Side chains at the interface of a minibinder and a bZIP domain-containing protein

The target is a bZIP domain-containing protein from Pseudomonadota, or possibly one domain of it: MTAVHLEDKDEILFRQIHPSFIQDGELSSQPFTPTSQAFAPTPKDEGYLSVDRSSMTSAGDSYRLFTSNGHASSAVYGVTVGEFCEQAIACIQAPIQASENQTANPAHALADYNPHKSGQQKNKAKRLKQRAIARGRLHP

The starting design is a minibinder of 74 residues: QDRVLTEAEKDELLIALAIREWDYSDDDNDNDPGTLAARRLVRRVKTEPITPSEAIEIIAELDRALDRARRARQ

Backbone model:
């Protein structure tokens, strides 16, 4: 099956920031902003970074849906499709169907880090963090 | 008998493991012993029922494996 790629380079993709990935204000020159780890897949994610499409939802609605499903988030930041593309990371439509345990999320998408080795993924996450911080916190 | 972790509690455990692997890994060696230990423990958490006592043991096991792997690099 062929993945359906996101093509609008200007489309912002919303990323939920787990509380563990917020930098400590006392120890950081960029206090209360995300660490770069927030912009890389964790091992459980199998090389995909979950995001929501700004063309189909808002940062606030993305946050409310995510947390209403029981997931933890301290903030929403944004990275555009073009910014992922600059890092050679394809973004793919990945709508979530409603299920017994999960509300539907038609705005869901995946950034595919799988073509890149672990060290490359880490470096790309650092660059993407800089883009997200420059854009600013989108929620709250 | 101890209860098992909920899926939300497993997610928090997986985050804790991911942070440790992130701080450890900075190369492309998929055969690195610390990387293999982290991947094995993540797979266990994803696929098996885990008690709170086992969660503590899993974190400690990863910490020991990463310490061994770091020493082997030196």

The binder's first helix runs past target His18 and Phe21 and the stretch from Ser36 to Lys44. An acidic binder loop reaches target Lys117 and Lys122, and the second helix meets target Pro43, Lys44 and Glu46. All structures and outcomes here are computed predictions, not measurements. Each round makes substitutions in the best binder so far, the incumbent.

Q: What does Ala8Val do to binding?

A: It strengthens predicted binding and is carried forward. Ala8, in the first helix, has no lasting contact, whereas the larger valine rests against target Gly70. Glycine leaves its backbone exposed, which plausibly suits a small nonpolar partner. Binder Glu12 also settles against target His18.

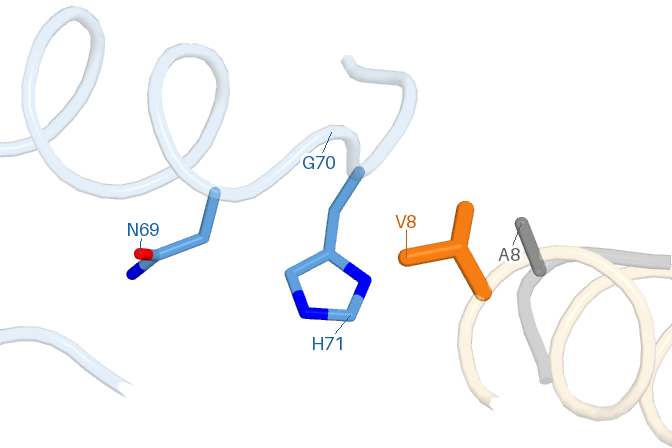
Ala8Val beside target Asn69, Gly70 and His71, with the old side chain gray, the new one orange and the target blue. Dashes in these pictures mark polar contacts in a single prediction; the description keeps to bonds found in a majority of the models.

Q: Is a variant with Leu13Val, Leu14Met and Ile19Val worth synthesizing for tighter binding?

A: Likely yes: predicted binding improves greatly, and this becomes the incumbent. Within the first helix, position 13 stays off the target, 14 still lies against target Lys44, and 19 still meets target Phe21. Binder Lys46 even loses its packing against target Lys44, so the contacts do not explain the gain.

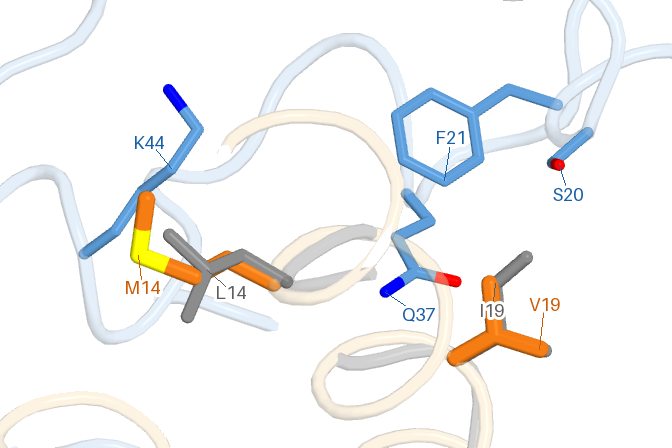
Ile19Val and Leu14Met with target Ser20, Phe21, Gln37 and Lys44.

Q: Is binding gained or reduced with Glu7Asp and Lys46Asn?

A: Sharply reduced, by prediction, so the incumbent stays. Position 7 has no steady contact either way. Lys46, in the second helix, forms a salt bridge with target Glu46 and a hydrogen bond to the backbone of target Lys44. Short, neutral asparagine keeps neither, which probably outweighs a new salt bridge from binder Asp11 to target Lys44.

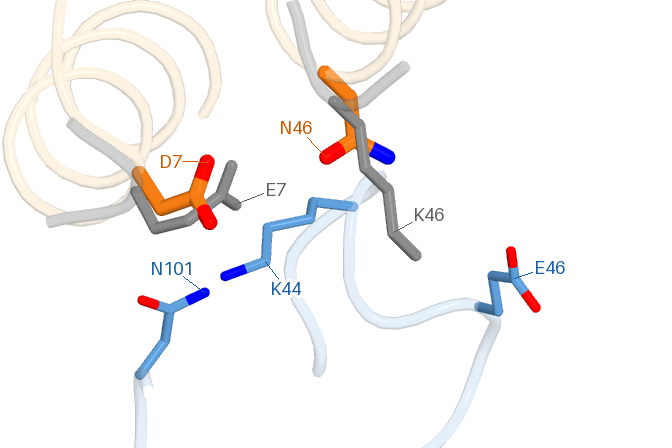
Lys46Asn and Glu7Asp with target Lys44, Glu46 and Asn101.

Q: Is a variant with Met14Leu, Ile15Asp and Val19Ala better than the incumbent, worse, or the same?

A: Far worse in the model, which cannot place it reliably on the target. In the incumbent, Ile15 lies against target His18 and Phe21, with Val19 also at Phe21. Putting a charge against those rings while shrinking a neighbor is a likely cause, since Leu14 merely restores the starting residue.

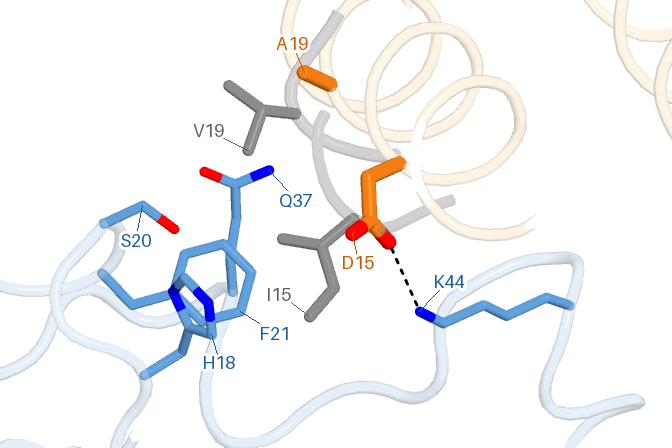
Ile15Asp and Val19Ala with target His18, Phe21 and Gln37.

Q: What do Met14Trp and Trp22Asn do to binding?

A: They weaken predicted binding severely, leaving no dependable bound arrangement. Trp22, late in the first helix, spreads across target Ser36, Gln37, Ala40 and Lys122, a surface asparagine is presumably too small to cover. The added bulk at position 14, beside target Lys44, may also contribute.

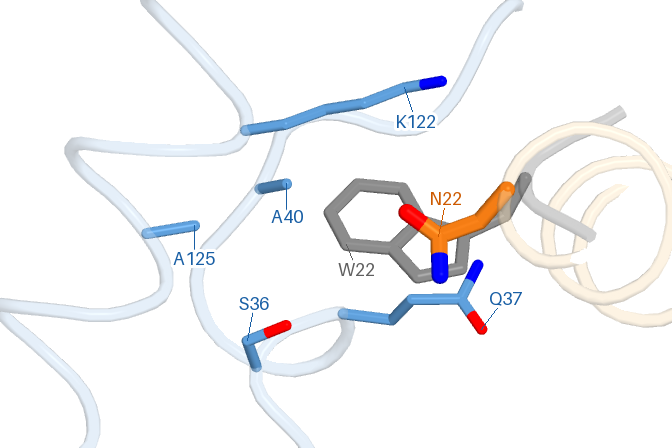
Trp22Asn among target Ser36, Gln37, Ala40 and Lys122.

Q: Would Ser25Ala with Thr35Lys be worth making for a tighter binder?

A: Probably: binding is predicted to improve, and both join the incumbent. Loop position 25 gives up its backbone hydrogen bond to target Lys122, while the long Lys35 reaches from the second helix to bond with target Ser118. Binder Asp26 now forms a salt bridge with target Lys122, and the backbone of binder Asp27 bonds to target Ser118 and Gly119. The loop seems better seated, though neither substitution can take sole credit.

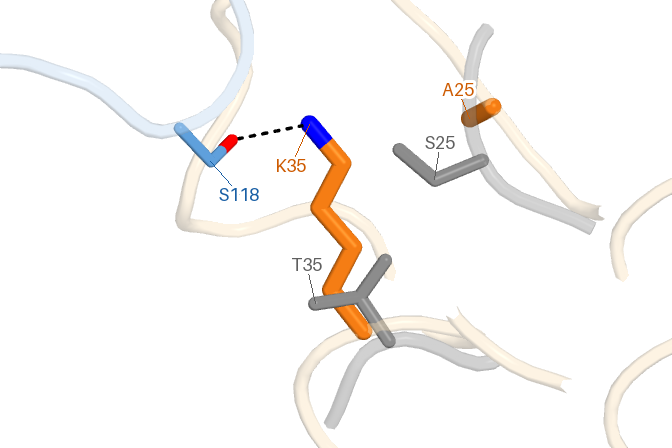
Ser25Ala and Thr35Lys with target Ser118.

Q: Do we gain or lose binding with Glu12Gln, Ile15Lys and Asp27Lys?

A: We lose a great deal of predicted binding, and the binder's placement becomes uncertain. Glu12 and Ile15 normally hold target His18, and Asp27 lies along target Ser118 and Gly119. Lysine at 15 puts charge on an aromatic patch, while lysine at 27 may repel nearby target lysines. Either could be responsible, as could neutralizing Glu12.

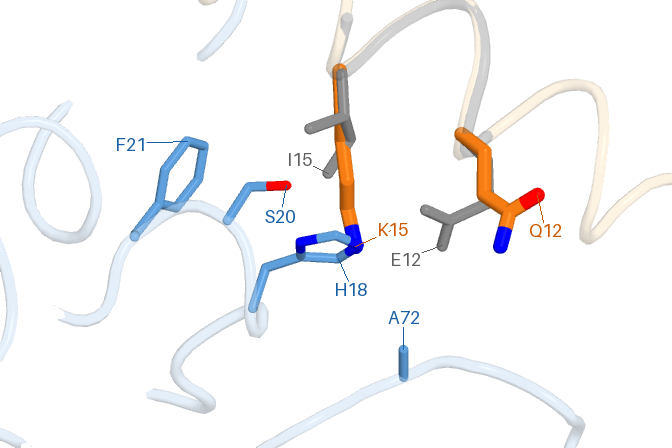
Ile15Lys and Glu12Gln, laid onto the incumbent's pose, with target His18, Phe21 and Ala72.

Q: Is Glu54Gln better, worse, or the same?

A: About the same in predicted binding, so it is not kept. Position 54 sits in the third helix, where neither side chain engages the target, and its charge appears to matter little.

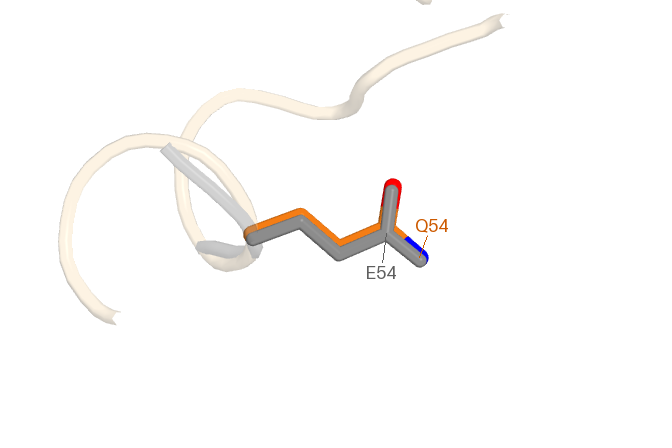
Glu54Gln, with no target residue close enough to draw.

Q: What happens to binding with Asp11Ser, Ala18Met and Asp28Leu?

A: It is predicted to fall steeply. Met18 touches more target surface, across Gln37, Ala40, Thr42 and Pro43, but loses alanine's backbone hydrogen bond to target Gln37. Ser11 drops a bond to target His71, and Leu28 abandons aspartate's bonds to the backbone of target Gly119 and Gln120. Extra packing apparently cannot repay these polar losses.

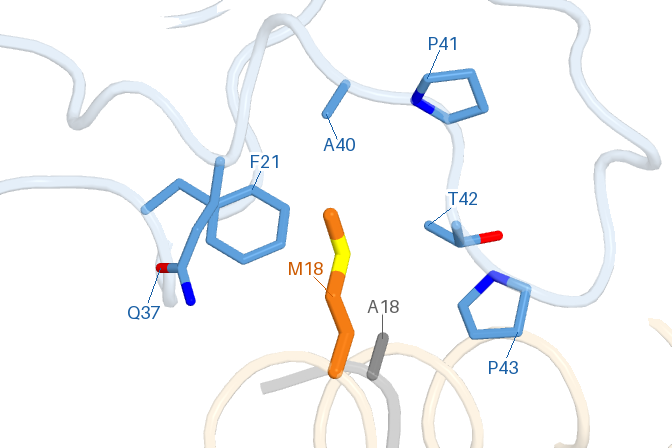
Ala18Met with target Gln37, Ala40, Thr42 and Pro43.

Q: If tighter binding is the goal, should we make Met14Glu with Lys35His?

A: No, it is expected to bind much worse. Glu14 still lies against target Lys44 but forms no salt bridge, so it may be a poor trade for methionine's nonpolar contact. The shorter His35 loses the bond to target Ser118, and binder Val8 and Asp11 let go of target Gly70 and His71.

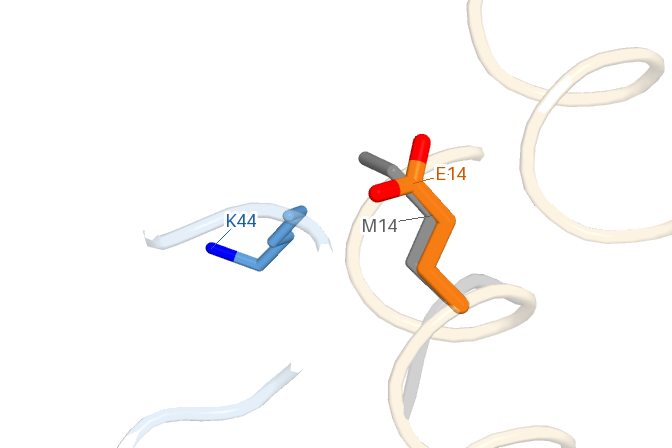
Met14Glu beside target Lys44.

Q: Is binding gained or reduced with Ala18Gly, Tyr24Gly and Arg39Lys?

A: Neither; predicted binding holds roughly steady, and the incumbent remains. Gly18 loses contact with target Thr42 but keeps the backbone hydrogen bond to target Gln37, which needs no side chain. Positions 24 and 39 stay off the target, and binder Asp27 takes over from Asp26 in pairing with target Lys122.

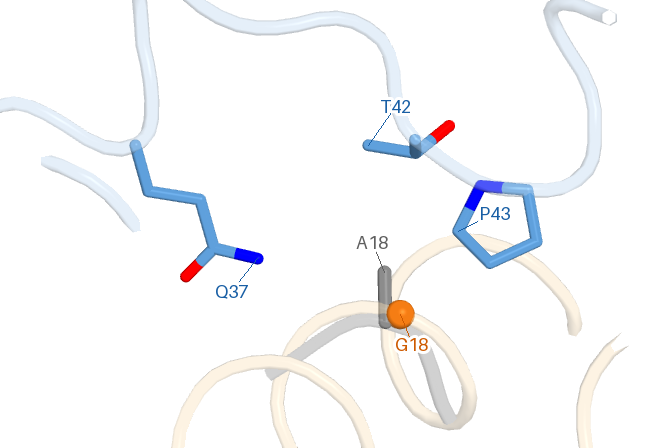
Ala18Gly with target Gln37, Thr42 and Pro43.

Q: How does a variant with Glu21Tyr and Asp30Ala compare with the incumbent?

A: It is predicted to be far worse. Position 21 only grazes target Pro43 with either side chain. Asp30, in the loop, rests on target Lys117 and hydrogen-bonds to target Ser118, including its backbone. Alanine does none of this, making it the likelier cause, even though binder Asp28 picks up bonds to that serine.

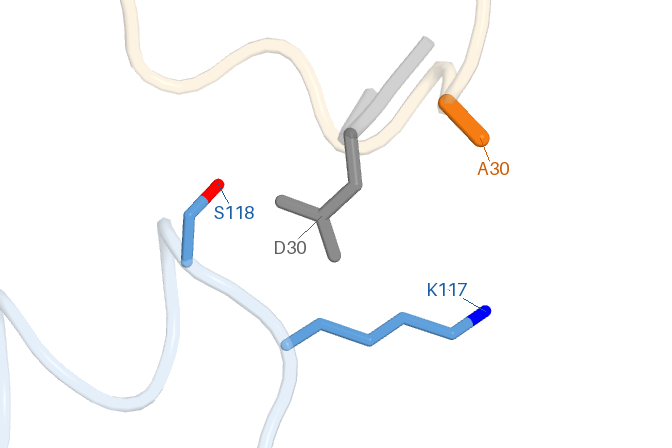
Asp30Ala with target Lys117 and Ser118.

Q: What do Val19Arg and Trp22Gln do to binding?

A: They greatly weaken it in the prediction, and no convincing complex emerges. Glutamine lacks the broad ring that Trp22 lays on the target, while arginine brings bulk and charge to where Val19 brushes target Phe21 and Gln37. Again Trp22 looks important, but again it is not changed alone.

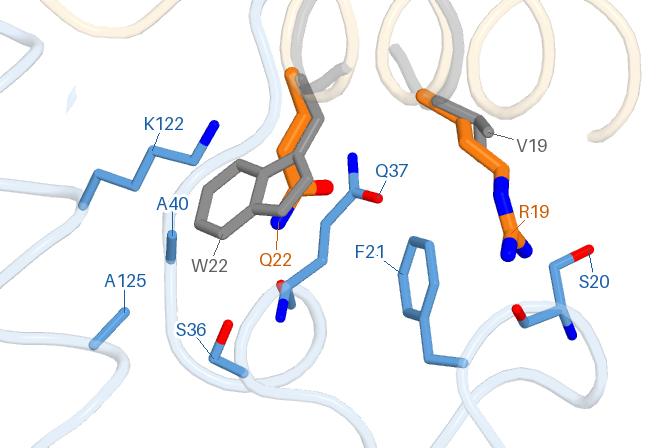
Trp22Gln and Val19Arg, laid onto the incumbent's pose, with target Phe21, Gln37, Ala40 and Lys122.

Q: Is Ala18Asp with Arg43His worth synthesizing?

A: No: computed binding is far poorer, with no trustworthy placement. Ala18 sits close against target Thr42, where a carboxylate would probably be crowded and cut off from water. Arg43, in the second helix, only skims target Glu46, though losing its positive charge could add to the cost.

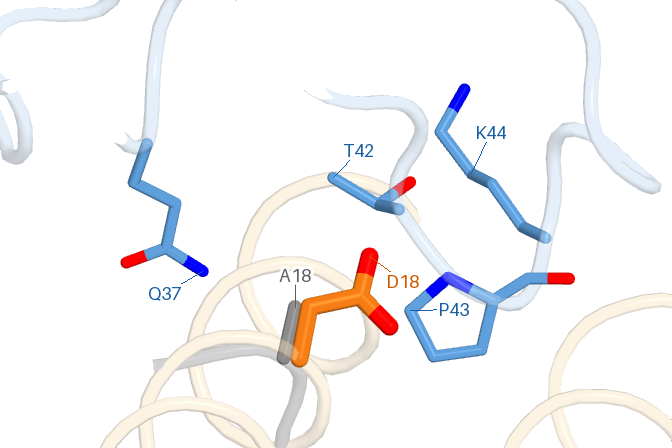
Ala18Asp, laid onto the incumbent's pose, with target Gln37, Thr42, Pro43 and Lys44.

Q: Is binding gained or reduced with Asp28Leu alone?

A: Reduced, according to the model. Leucine's side chain cannot accept the hydrogen bonds that aspartate takes from the backbone of target Gly119 and Gln120, and binder Asp27 and Asp30 also lose bonds to target Ser118. The drop is milder than when Asp11Ser and Ala18Met accompany it, suggesting that this pair adds harm of its own.

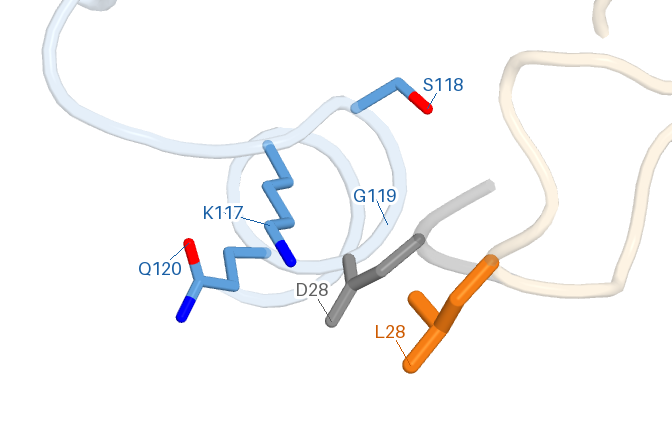
Asp28Leu with target Lys117, Ser118, Gly119 and Gln120.

Q: Is Glu21Arg better than the incumbent, worse, or the same?

A: Much the same in predicted binding, and it is not adopted. Glutamate at this first-helix position hardly reaches target Pro43, while arginine hydrogen-bonds to target Ser118. The cost of fixing a long, flexible side chain may cancel that benefit.

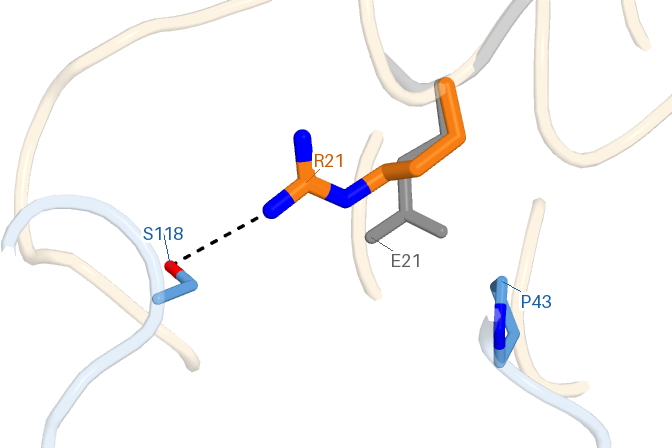
Glu21Arg with target Pro43 and Ser118.

Q: What do Asp11Glu, Glu12Ser and Asp30Gln do to binding?

A: They weaken predicted binding greatly. Glu11 keeps the bond to target His71 and adds a salt bridge with target Lys44. However, the short Ser12 loses the bond to target His18, Gln30 leaves target Lys117 and Ser118, and binder Asp28 loses part of its hold. These losses seem to dominate.

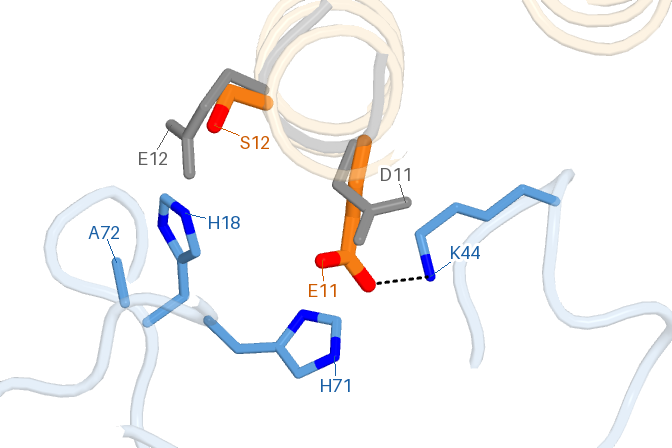
Asp11Glu and Glu12Ser with target His18, Lys44, His71 and Ala72.

The best design overall carries Ala8Val, Leu13Val, Leu14Met, Ile19Val, Ser25Ala and Thr35Lys. Its interface is modelled with confidence, and it is predicted to bind far better than the start.

Its sequence is: QDRVLTEVEKDEVMIALAVREWDYADDDNDNDPGKLAARRLVRRVKTEPITPSEAIEIIAELDRALDRARRARQ

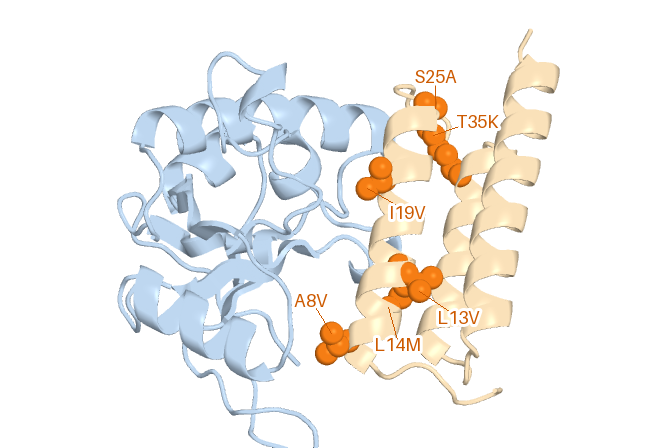
The final complex, with the target pale blue, the binder pale orange and the side chains that differ from the start as orange spheres.

What, then, does this target want? Along the first helix, the predictions favor nonpolar side chains: valine at 8 against target Gly70, methionine at 14 along target Lys44, isoleucine at 15 on target His18 and Phe21, valine nearby at 19, and tryptophan at 22 between target Gln37 and Lys122. They also favor a small residue at 18 and glutamate at 12 to bond with target His18.

In the loop, they favor aspartates, especially at 28 and 30, facing the target stretch from Lys117 to Lys122. In the second helix, they favor lysines at 35 and 46, reaching target Ser118 and Glu46 respectively.

They argue against charge at 15, 18 or 19, an acid at 14, a smaller polar residue at 22, and removing the acids at 28 or 30. Of these preferences, only those at 8 and 28 rest on single substitutions; the rest are inferred from combined changes and their modelled contacts.